Target, dCTP deaminase from Candidatus Dojkabacteria bacterium: MILTGSQIKKEVEKGRIIIDPFSEEDIETNSYDFHIDNVLYTYKEDVLDPTKDNELVEVVIPSQGLTLSPKKIYIGKTVETIGSKYFVPIIKGRSSTGRLGIFVNITADLIDLGSIQKPTLTLHVVLPVKIYPNTKIGQVTFWVAKGIEK

Starting binder, a 78-residue minibinder: GGGGEEGEEDEEAREFKIELLEVIFENHLEDFEIALELYIRTAKSEDKNKEVLQYLLDVMAMFAQKMLNVMAKIAALQ

The predicted pose of the binder on its target:
């Protein structure tokens, strides 16, 4: 059973859901909109070799925005620490950003109960797209667990 | 499986995992559909950028593979 936005807020207030930092403005009907952190990483080399360690370089999103290149893969984290011991989080990209050609590959679509972390995101863009600090990049839903975990 | 109360809770946990996998499948399907929409729009434009079209095909293939992987996980639970 999916939680409503109002129930997500209530469970955050009780400490049963962690979304830190939390803002009521980011609550939707059945989800919370999370944001991309301003520190990204991209590969130094243009040609990646899976048999080697591919060096990453830091790219910081400045206040005026960063134009992402379709020739690069960008690795980042959410601003928010997300998790719960009680409600299973499921994260995805947003359709509005997807229609701008921004596709988010999330390392773990499902976050295990008790895992509390900033999810890692891989960003792909189809065309040059400008992104700003604290851009809404995805959404999380929370689900009531049933049964015995083994 | 076991019998009685313990068997029902294991069944509920399995059914819950399947439910979550179905949500994940639908999320991947949505992303696939967005990539397809962009592909069609790009293919109809005067500036038919072939690199963009190929990239969108690769994105669609990625989400299709993610959907197949989810279906395999569901099948393994049934």
């Amino acid at each position: 059973m999916i939680l409503t936005g109002s129930q997500i807020k209530k469970e955050v207030e009780k400490g049963r859901i962690i979304i830190d930092p939390f803002s009521e403005e980011d609550i939707e009907t059945n989800s919370y909109d999370f944001h991309i952190d301003n520190v990204l990483y991209t590969y130094k080399e243009d040609v990646l070799d899976p048999t080697k360690d591919n060096e990453l370089v830091e790219v910081v999103i400045p206040s005026q925005g960063l134009t992402l290149s379709p020739k690069k893969i960008y690795i980042g984290k959410t601003v928010e620490t997300i998790g719960s011991k009680y409600f299973v989080p499921i994260i995805k990209g947003r359709s509005s950003t997807g229609r701008l050609g921004i596709f988010v590959n999330i390392t773990a679509d499902l976050i295990d109960l008790g895992s509390i972390q900033k999810p890692t995101l891989t960003l792909h863009v189809v065309l040059p797209v400008k992104i700003y600090p604290n851009t809404k990049i995805g959404q999380v839903t929370f689900w009531v667990a049933k049964g015995i975990e083994k | 499986g076991g019998g009685g109360e313990e068997g029902e809770e294991d069944e509920e946990a399995r059914e819950f995992k399947i439910e979550l996998l179905e949500v994940i499948f639908e999320n991947h399907l949505e992303d696939f559909e967005i990539a397809l929409e962009l592909y069609i729009r790009t293919a109809k434009s005067e500036d038919k950028n072939k690199e963009v079209l190929q990239y969108l095909l690769d994105v669609m293939a990625m989400f299709a593979q993610k959907m197949l992987n989810v279906m395999a996980k569901i099948a393994a639970l049934q």

The structures and outcomes below are all computed: each effect comes from comparing a structure prediction model's interface scores, not from an experiment.

## I34→A + E37→D + F63→W

What happens when three contact residues change together? On the binder's first helix, I34 packs against the target's S95, G98, R99 and F103, and E37 forms a salt bridge with the target's R99. On the second helix, F63 packs on F103.

Prediction: far lower affinity, so the baseline stays as it was. The model no longer places the binder with confidence, so the new contacts can't be read. Alanine is much smaller than isoleucine, which may cost packing, but the three changes can't be separated.

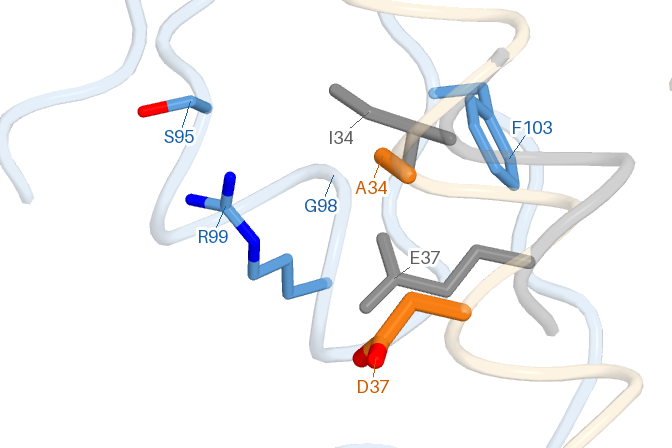
Binder changes I34→A and E37→D near the target's S95, G98, R99 and F103, with old side chains in gray, new ones in orange and target residues in blue. In every panel, a dashed line is a polar contact in that particular model; the text follows the consensus of the predictions, so the two can differ.

## N27→F

Would an aromatic ring suit the middle of helix 1? There, the polar N27 packs only on the target's K92.

Prediction: this design comes out ahead, and F27 joins the baseline. The ring packs on I90 as well as K92. A likely reason is that a large nonpolar side chain gains more than asparagine beside I90. Some polar contacts from helix 2 disappear, including hydrogen bonds from Y55 and K66, yet the balance is still favorable.

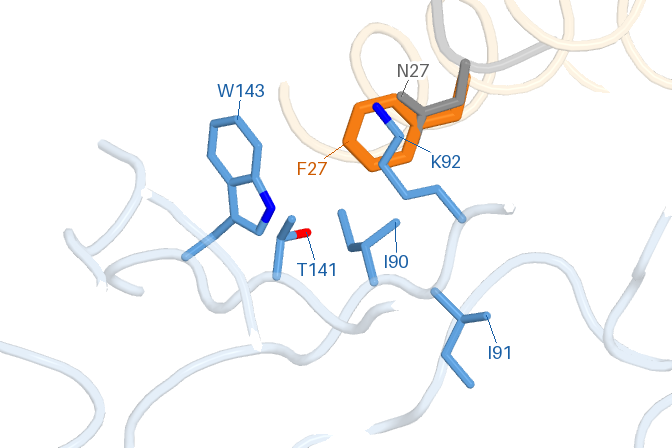
The change N27→F beside the target's I90, I91, K92, T141 and W143.

## Y55→R + A75→K

Can helix 2 use more positive charge? Y55 packs on the target's P70 and V126, while A75 has no steady contact with the target.

Prediction: the pair outperforms the baseline in silico, and both changes are kept. R55 still packs on P70 and V126, and its side chain adds a hydrogen bond to the backbone of V126. That bond may explain the gain, since K75 touches nothing steadily, but the two changes were not tested apart.

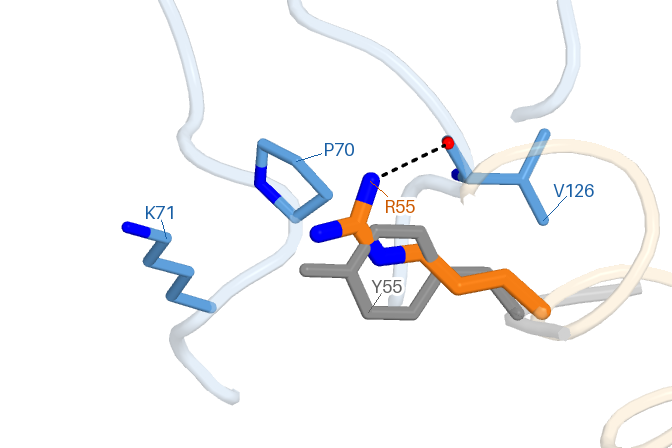
The change Y55→R beside the target's P70, K71 and V126.

## D10→S + F27→N + K48→R

How much does the ring at 27 matter in the new baseline? F27 packs on the target's I90 and K92. D10 only grazes I148, and K48, in the loop between the helices, has no steady contact.

Prediction: about level with the baseline, which is left unchanged. N27 keeps K92 but loses I90, while S10 and R48 make no steady contact. K66 regains a hydrogen bond to N105, which might offset the loss, though the contacts don't settle it.

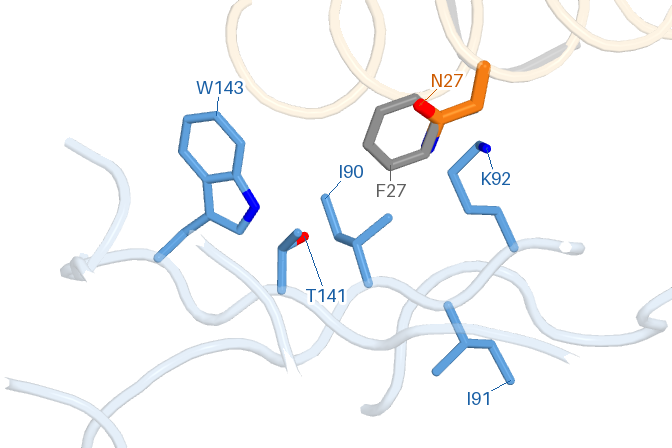
The change F27→N beside the target's I90, I91, K92, T141 and W143.

## F27→P + R41→W

What does proline do at the same spot? F27 packs on the target's I90 and K92. Further along helix 1, R41 lightly touches R99.

Prediction: the pair is expected to hurt badly, and the baseline keeps F27 and R41. P27 retains only K92, W41 finds no steady contact, and L20 loses its packing on W143. Proline fits poorly inside a helix, which may be part of the problem, but W41 could also contribute.

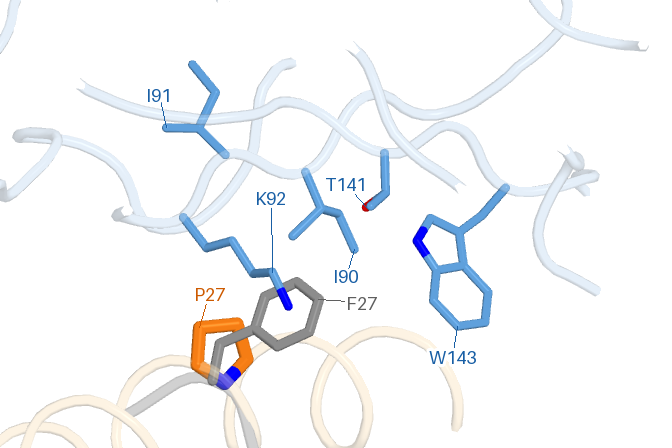
The change F27→P beside the target's I90, I91, K92, T141 and W143.

## L20→F

Is there room for a ring at position 20? L20, on helix 1, packs on four of the target's nonpolar residues: V88, I90, L110 and W143.

Prediction: affinity is lower, and L20 remains in the baseline. F20 holds V88 and I90 but loses L110 and W143. Phenylalanine's bulkier side chain probably fits this patch less well than leucine. New contacts elsewhere, such as L56 on F103, don't make up for it.

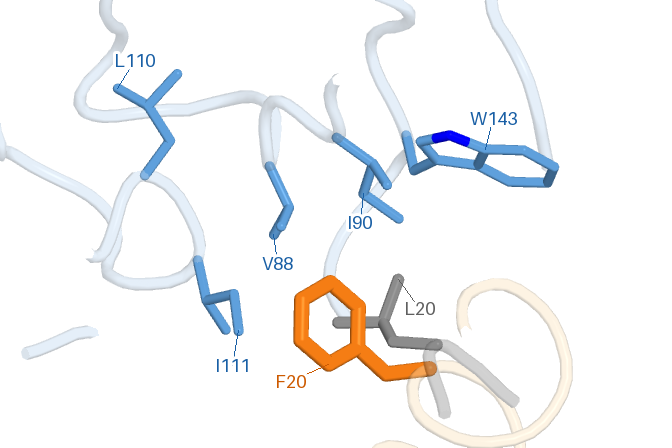
The change L20→F beside the target's V88, I90, L110, I111 and W143.

## D10→A + E37→D + K66→E

Can three charged positions be altered at once? D10 grazes the target's I148, E37 pairs with R99, and K66, on helix 2, lightly touches N105.

Prediction: the trio is harmless, roughly matching the baseline, which doesn't change. A10 and D37 make no steady contact, and E66 sits near D109, which has the same charge. That should be unfavorable, so the contacts don't explain the even result. It does suggest that the E37 salt bridge is not essential in this setting.

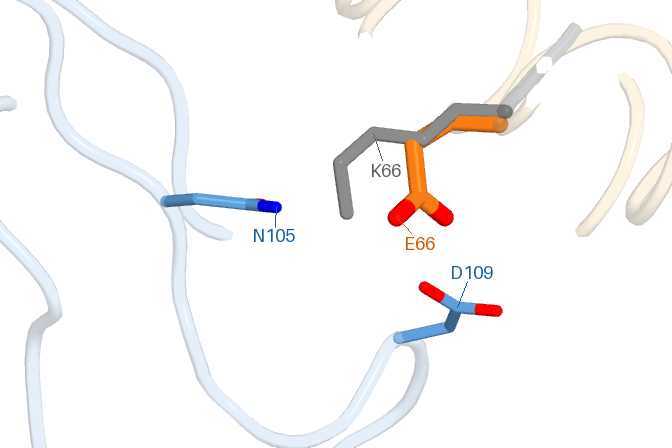
The change K66→E beside the target's N105 and D109.

## H28→L + A35→I

Would more nonpolar bulk help helix 1? H28 lightly touches the target's D109, and A35 packs on F103.

Prediction: this design falls behind, and neither change is kept. L28 has no steady contact, I35 still packs on F103, and the neighboring I24 loses D109. Leucine can't offer D109 a polar partner, which may matter, but the larger residue at 35 could be equally responsible.

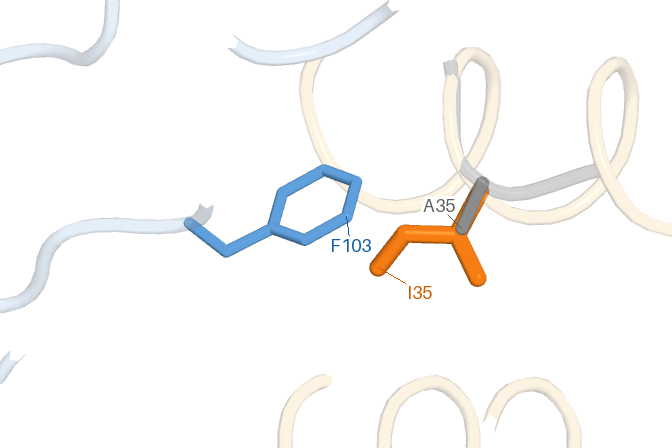
The change A35→I beside the target's F103.

## H28→D + A35→T

And if the same two positions become polar instead? In the baseline, H28 still grazes the target's D109 and A35 still packs on F103.

Prediction: strongly harmful, so H28 and A35 stay. D28 lies close to D109, and repulsion between like charges is a plausible cause. T35 keeps F103, but I24 loses I90 and I34 loses F103. The share due to each change is unknown.

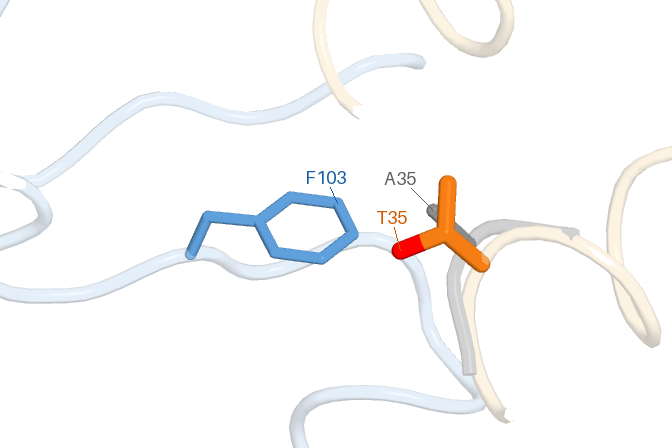
The change A35→T beside the target's F103.

## F27→V + L38→P

Can a smaller nonpolar residue replace the ring at 27? F27 packs on the target's I90 and K92. L38, near the end of helix 1, makes light contact with G98, R99, G101 and V126.

Prediction: affinity is far lower, and the baseline is unchanged. V27 keeps K92 only, P38 has no steady contact, and both I34 and E37 lose R99. Proline may disturb the helix around 38, although valine's smaller size could also count.

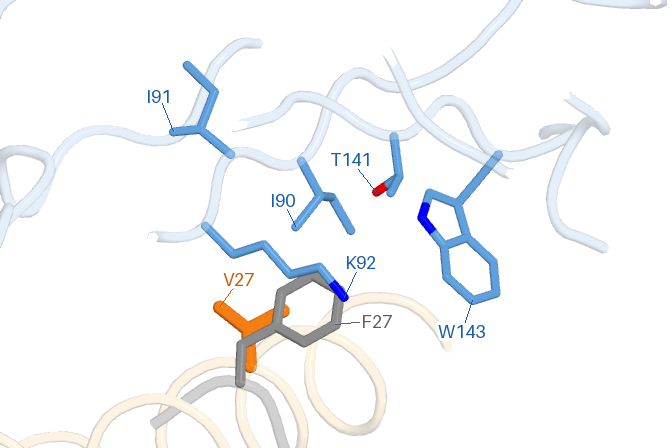
The change F27→V beside the target's I90, I91, K92, T141 and W143.

## F16→D

Does the start of helix 1 need an aromatic residue? F16 packs on the target's V88, V144, A145 and K146.

Prediction: almost no difference, and F16 stays in the baseline. D16 gives up V88 and V144, but packs on A145 and I148, and its side chain hydrogen-bonds to the backbone of K146 and G147. These polar contacts probably compensate for the lost packing.

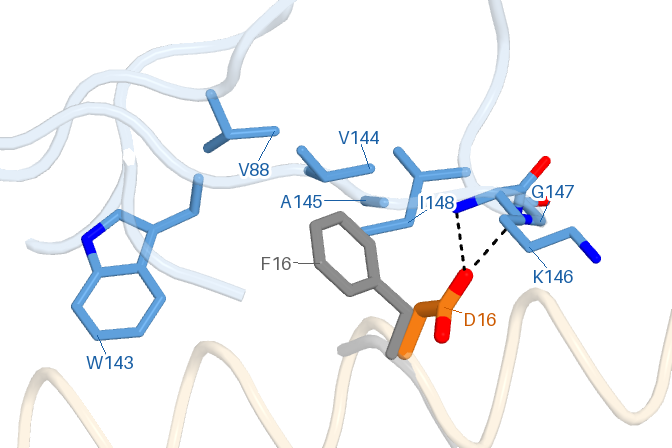
The change F16→D beside the target's V88, W143, V144, A145, K146, G147 and I148.

## D10→H + L20→F

Does phenylalanine at 20 fare differently with a new companion? L20 packs on the target's V88, I90, L110 and W143, while D10 grazes I148.

Prediction: the design underperforms in silico, and the baseline holds. F20 again keeps V88 and I90 while losing L110 and W143, and H10 has no steady contact. This matches the result for L20→F alone, so the poorer fit of the larger ring remains the likely reason.

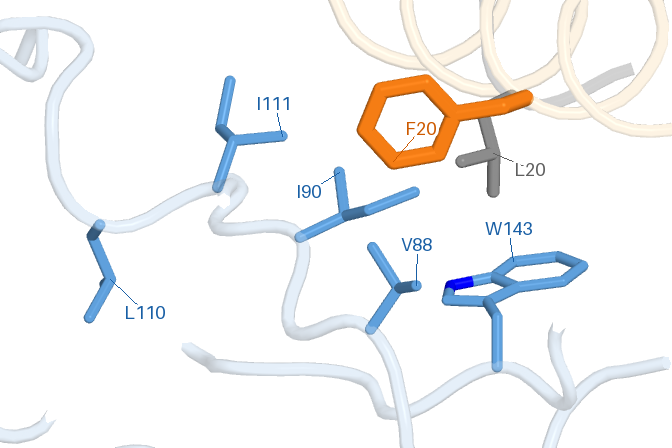
The change L20→F beside the target's V88, I90, L110, I111 and W143.

## G3→Q + E30→Y + V59→N

What if a charge and a nonpolar contact are both replaced? E30, on helix 1, forms a salt bridge with the target's K92. V59, on helix 2, packs on F103, and G3 has no steady contact.

Prediction: the trio is expected to hurt, and none of it is carried forward. Y30 packs on S95 without the salt bridge, N59 exchanges F103 for packing and a hydrogen bond with H124, and Q3 touches nothing steadily. Losing the charge pair with K92 may weigh here, but V59→N may too.

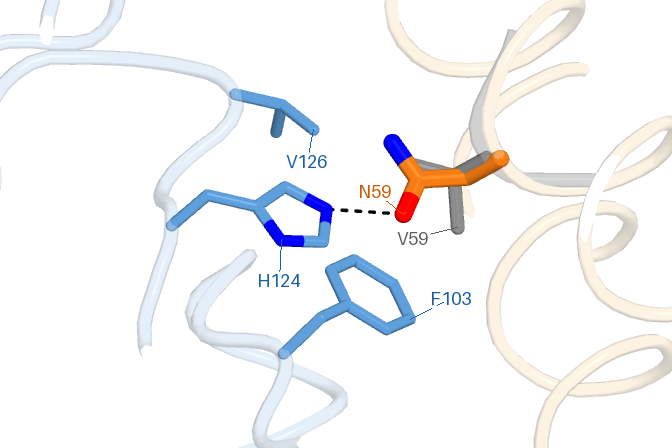
The change V59→N beside the target's F103, H124 and V126.

## I24→A + D31→F + E46→K

Can one packing residue shrink while another grows? On helix 1, I24 packs on the target's I90, D109 and L110, while D31 only grazes G93 and F103. E46, in the loop, has no steady contact.

Prediction: this design comes out ahead, and all three changes enter the baseline. F31 packs on K92, G93, R94, S95 and F103, while A24 barely touches D109 and K46 touches nothing steadily. The broad new contact of the ring is the likeliest source of the gain, though the changes were not separated.

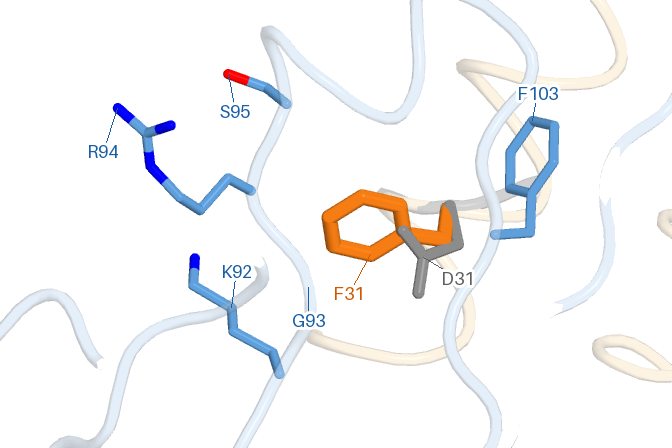
The change D31→F beside the target's K92, G93, R94, S95 and F103.

## E30→Q + I34→V + L56→F

Do close relatives work at three contact positions? E30 pairs with the target's K92, I34 packs on S95, G98, R99 and F103, and L56, on helix 2, packs on V126.

Prediction: affinity is lower, and the baseline stays put. Q30 hydrogen-bonds to K92 and S95, V34 loses S95, and F56 adds F103. Glutamine lacks the negative charge that suits K92, one possible reason, but the trio leaves the cause open.

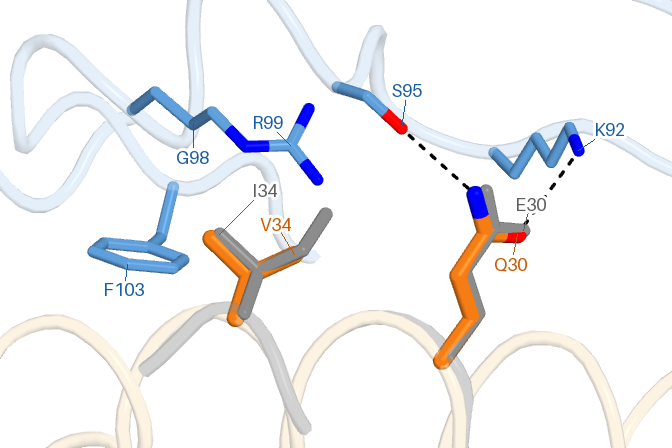
The changes I34→V and E30→Q beside the target's K92, S95, G98, R99 and F103.

## L20→M + F27→L + F31→L

Can flexible, nonpolar side chains stand in along helix 1? L20 packs on the target's V88, I90, L110 and W143; F27 on I90, K92 and T141; F31 on K92, G93, R94, S95 and F103.

Prediction: far behind the baseline, which keeps all three residues. M20 loses V88 and I90, L27 keeps only K92, and L31 merely grazes G93 and F103. Losing two rings probably reduces the contact surface, but no single change can be blamed.

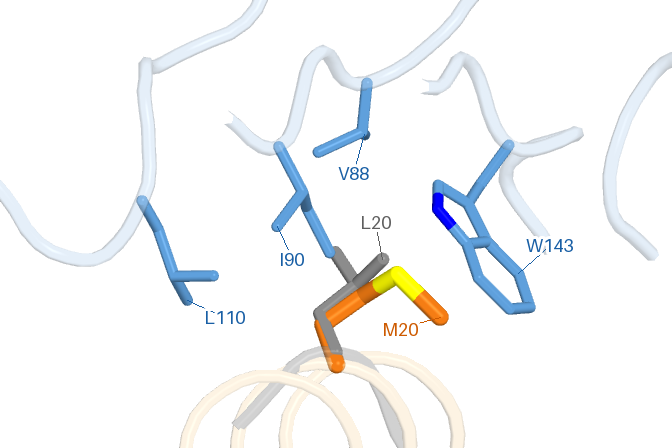
The change L20→M beside the target's V88, I90, L110 and W143.

## L20→I + F27→W + L38→Q

What about a branched residue at 20, a larger ring at 27 and a polar residue at 38? L20 and F27 have the contacts just described, and L38 packs on the target's R99 and F103.

Prediction: a large drop in affinity, with nothing carried forward. I20 keeps only I90. W27 holds I90, K92 and T141 and adds I91. Q38 hydrogen-bonds to the backbone of G98 but loses its packing. The lost nonpolar contacts at 20 and 38 are the likelier culprits, though this is not isolated.

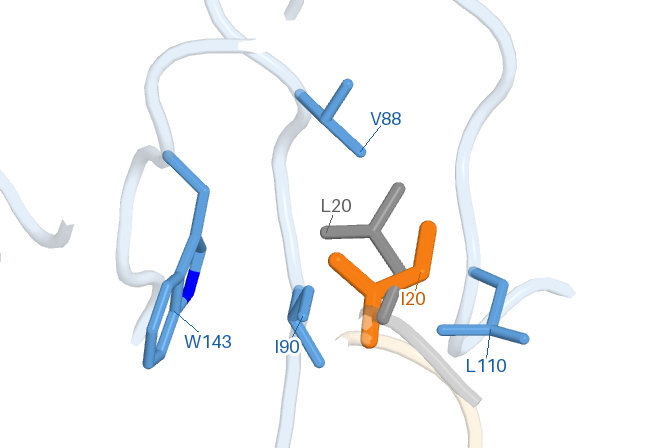
The change L20→I beside the target's V88, I90, L110 and W143.

## V52→W

Could a large ring help near the start of helix 2? V52 only grazes the target's V126 and L127.

Prediction: harmful, so V52 stays. W52 packs on L127, and F16, E19 and K66 gain contacts too, so the contacts don't explain the drop. Tryptophan's much greater bulk may carry a cost that they don't show.

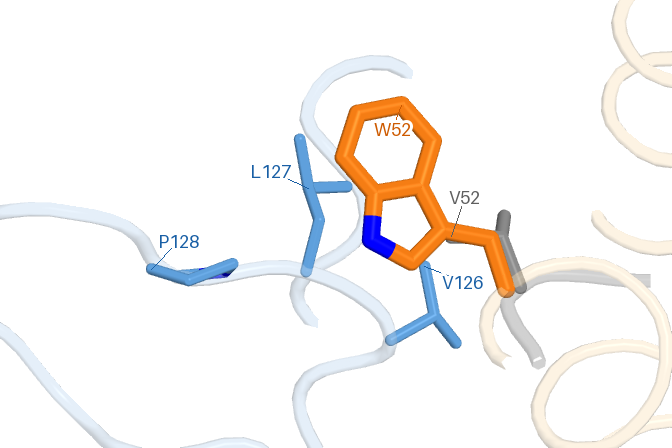
The change V52→W beside the target's V126, L127 and P128.

## The final design

The best design is the one that brought in A24, F31 and K46, on top of F27, R55 and K75. Its predicted affinity is far higher than the starting design's.

Final binder: GGGGEEGEEDEEAREFKIELLEVAFEFHLEFFEIALELYIRTAKSKDKNKEVLQRLLDVMAMFAQKMLNVMAKIKALQ

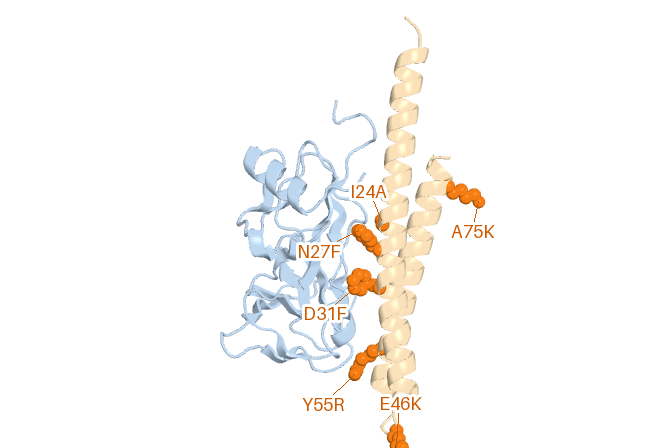
The whole final complex, with the target in pale blue, the binder in pale orange and the side chains that differ from the start as orange spheres.

## What this target wants from a binder

The predictions favor a nonpolar stripe along helix 1, edged with charge. Position 20 has the clearest lesson: leucine suits the patch formed by the target's V88, I90, L110 and W143, and phenylalanine does worse, alone or with a companion. Phenylalanine at 27 helps beside I90 and K92, but asparagine later came out level in a group, so the advantage may be modest. At 31, phenylalanine reaches from K92 to F103, although its benefit was only seen alongside other changes.

Around the target's F103 and R99, the model favors keeping I34, A35 and L38. Every replacement there came in a losing group, so their individual weight is uncertain. The same doubt applies to E30, whose negative charge suits K92, and to H28, where another acid near D109 looks risky. On helix 2, arginine at 55 can pack on P70 and V126 and bond to the backbone.

Some positions are more tolerant. Aspartate works about as well as phenylalanine at 16, and the salt bridge from E37 seems dispensable in at least one group. What to avoid, on these predictions, is proline within helix 1, extra bulk at 20 or 52, and trading several packing residues at once. More contacts alone don't guarantee a better design, as V52→W shows.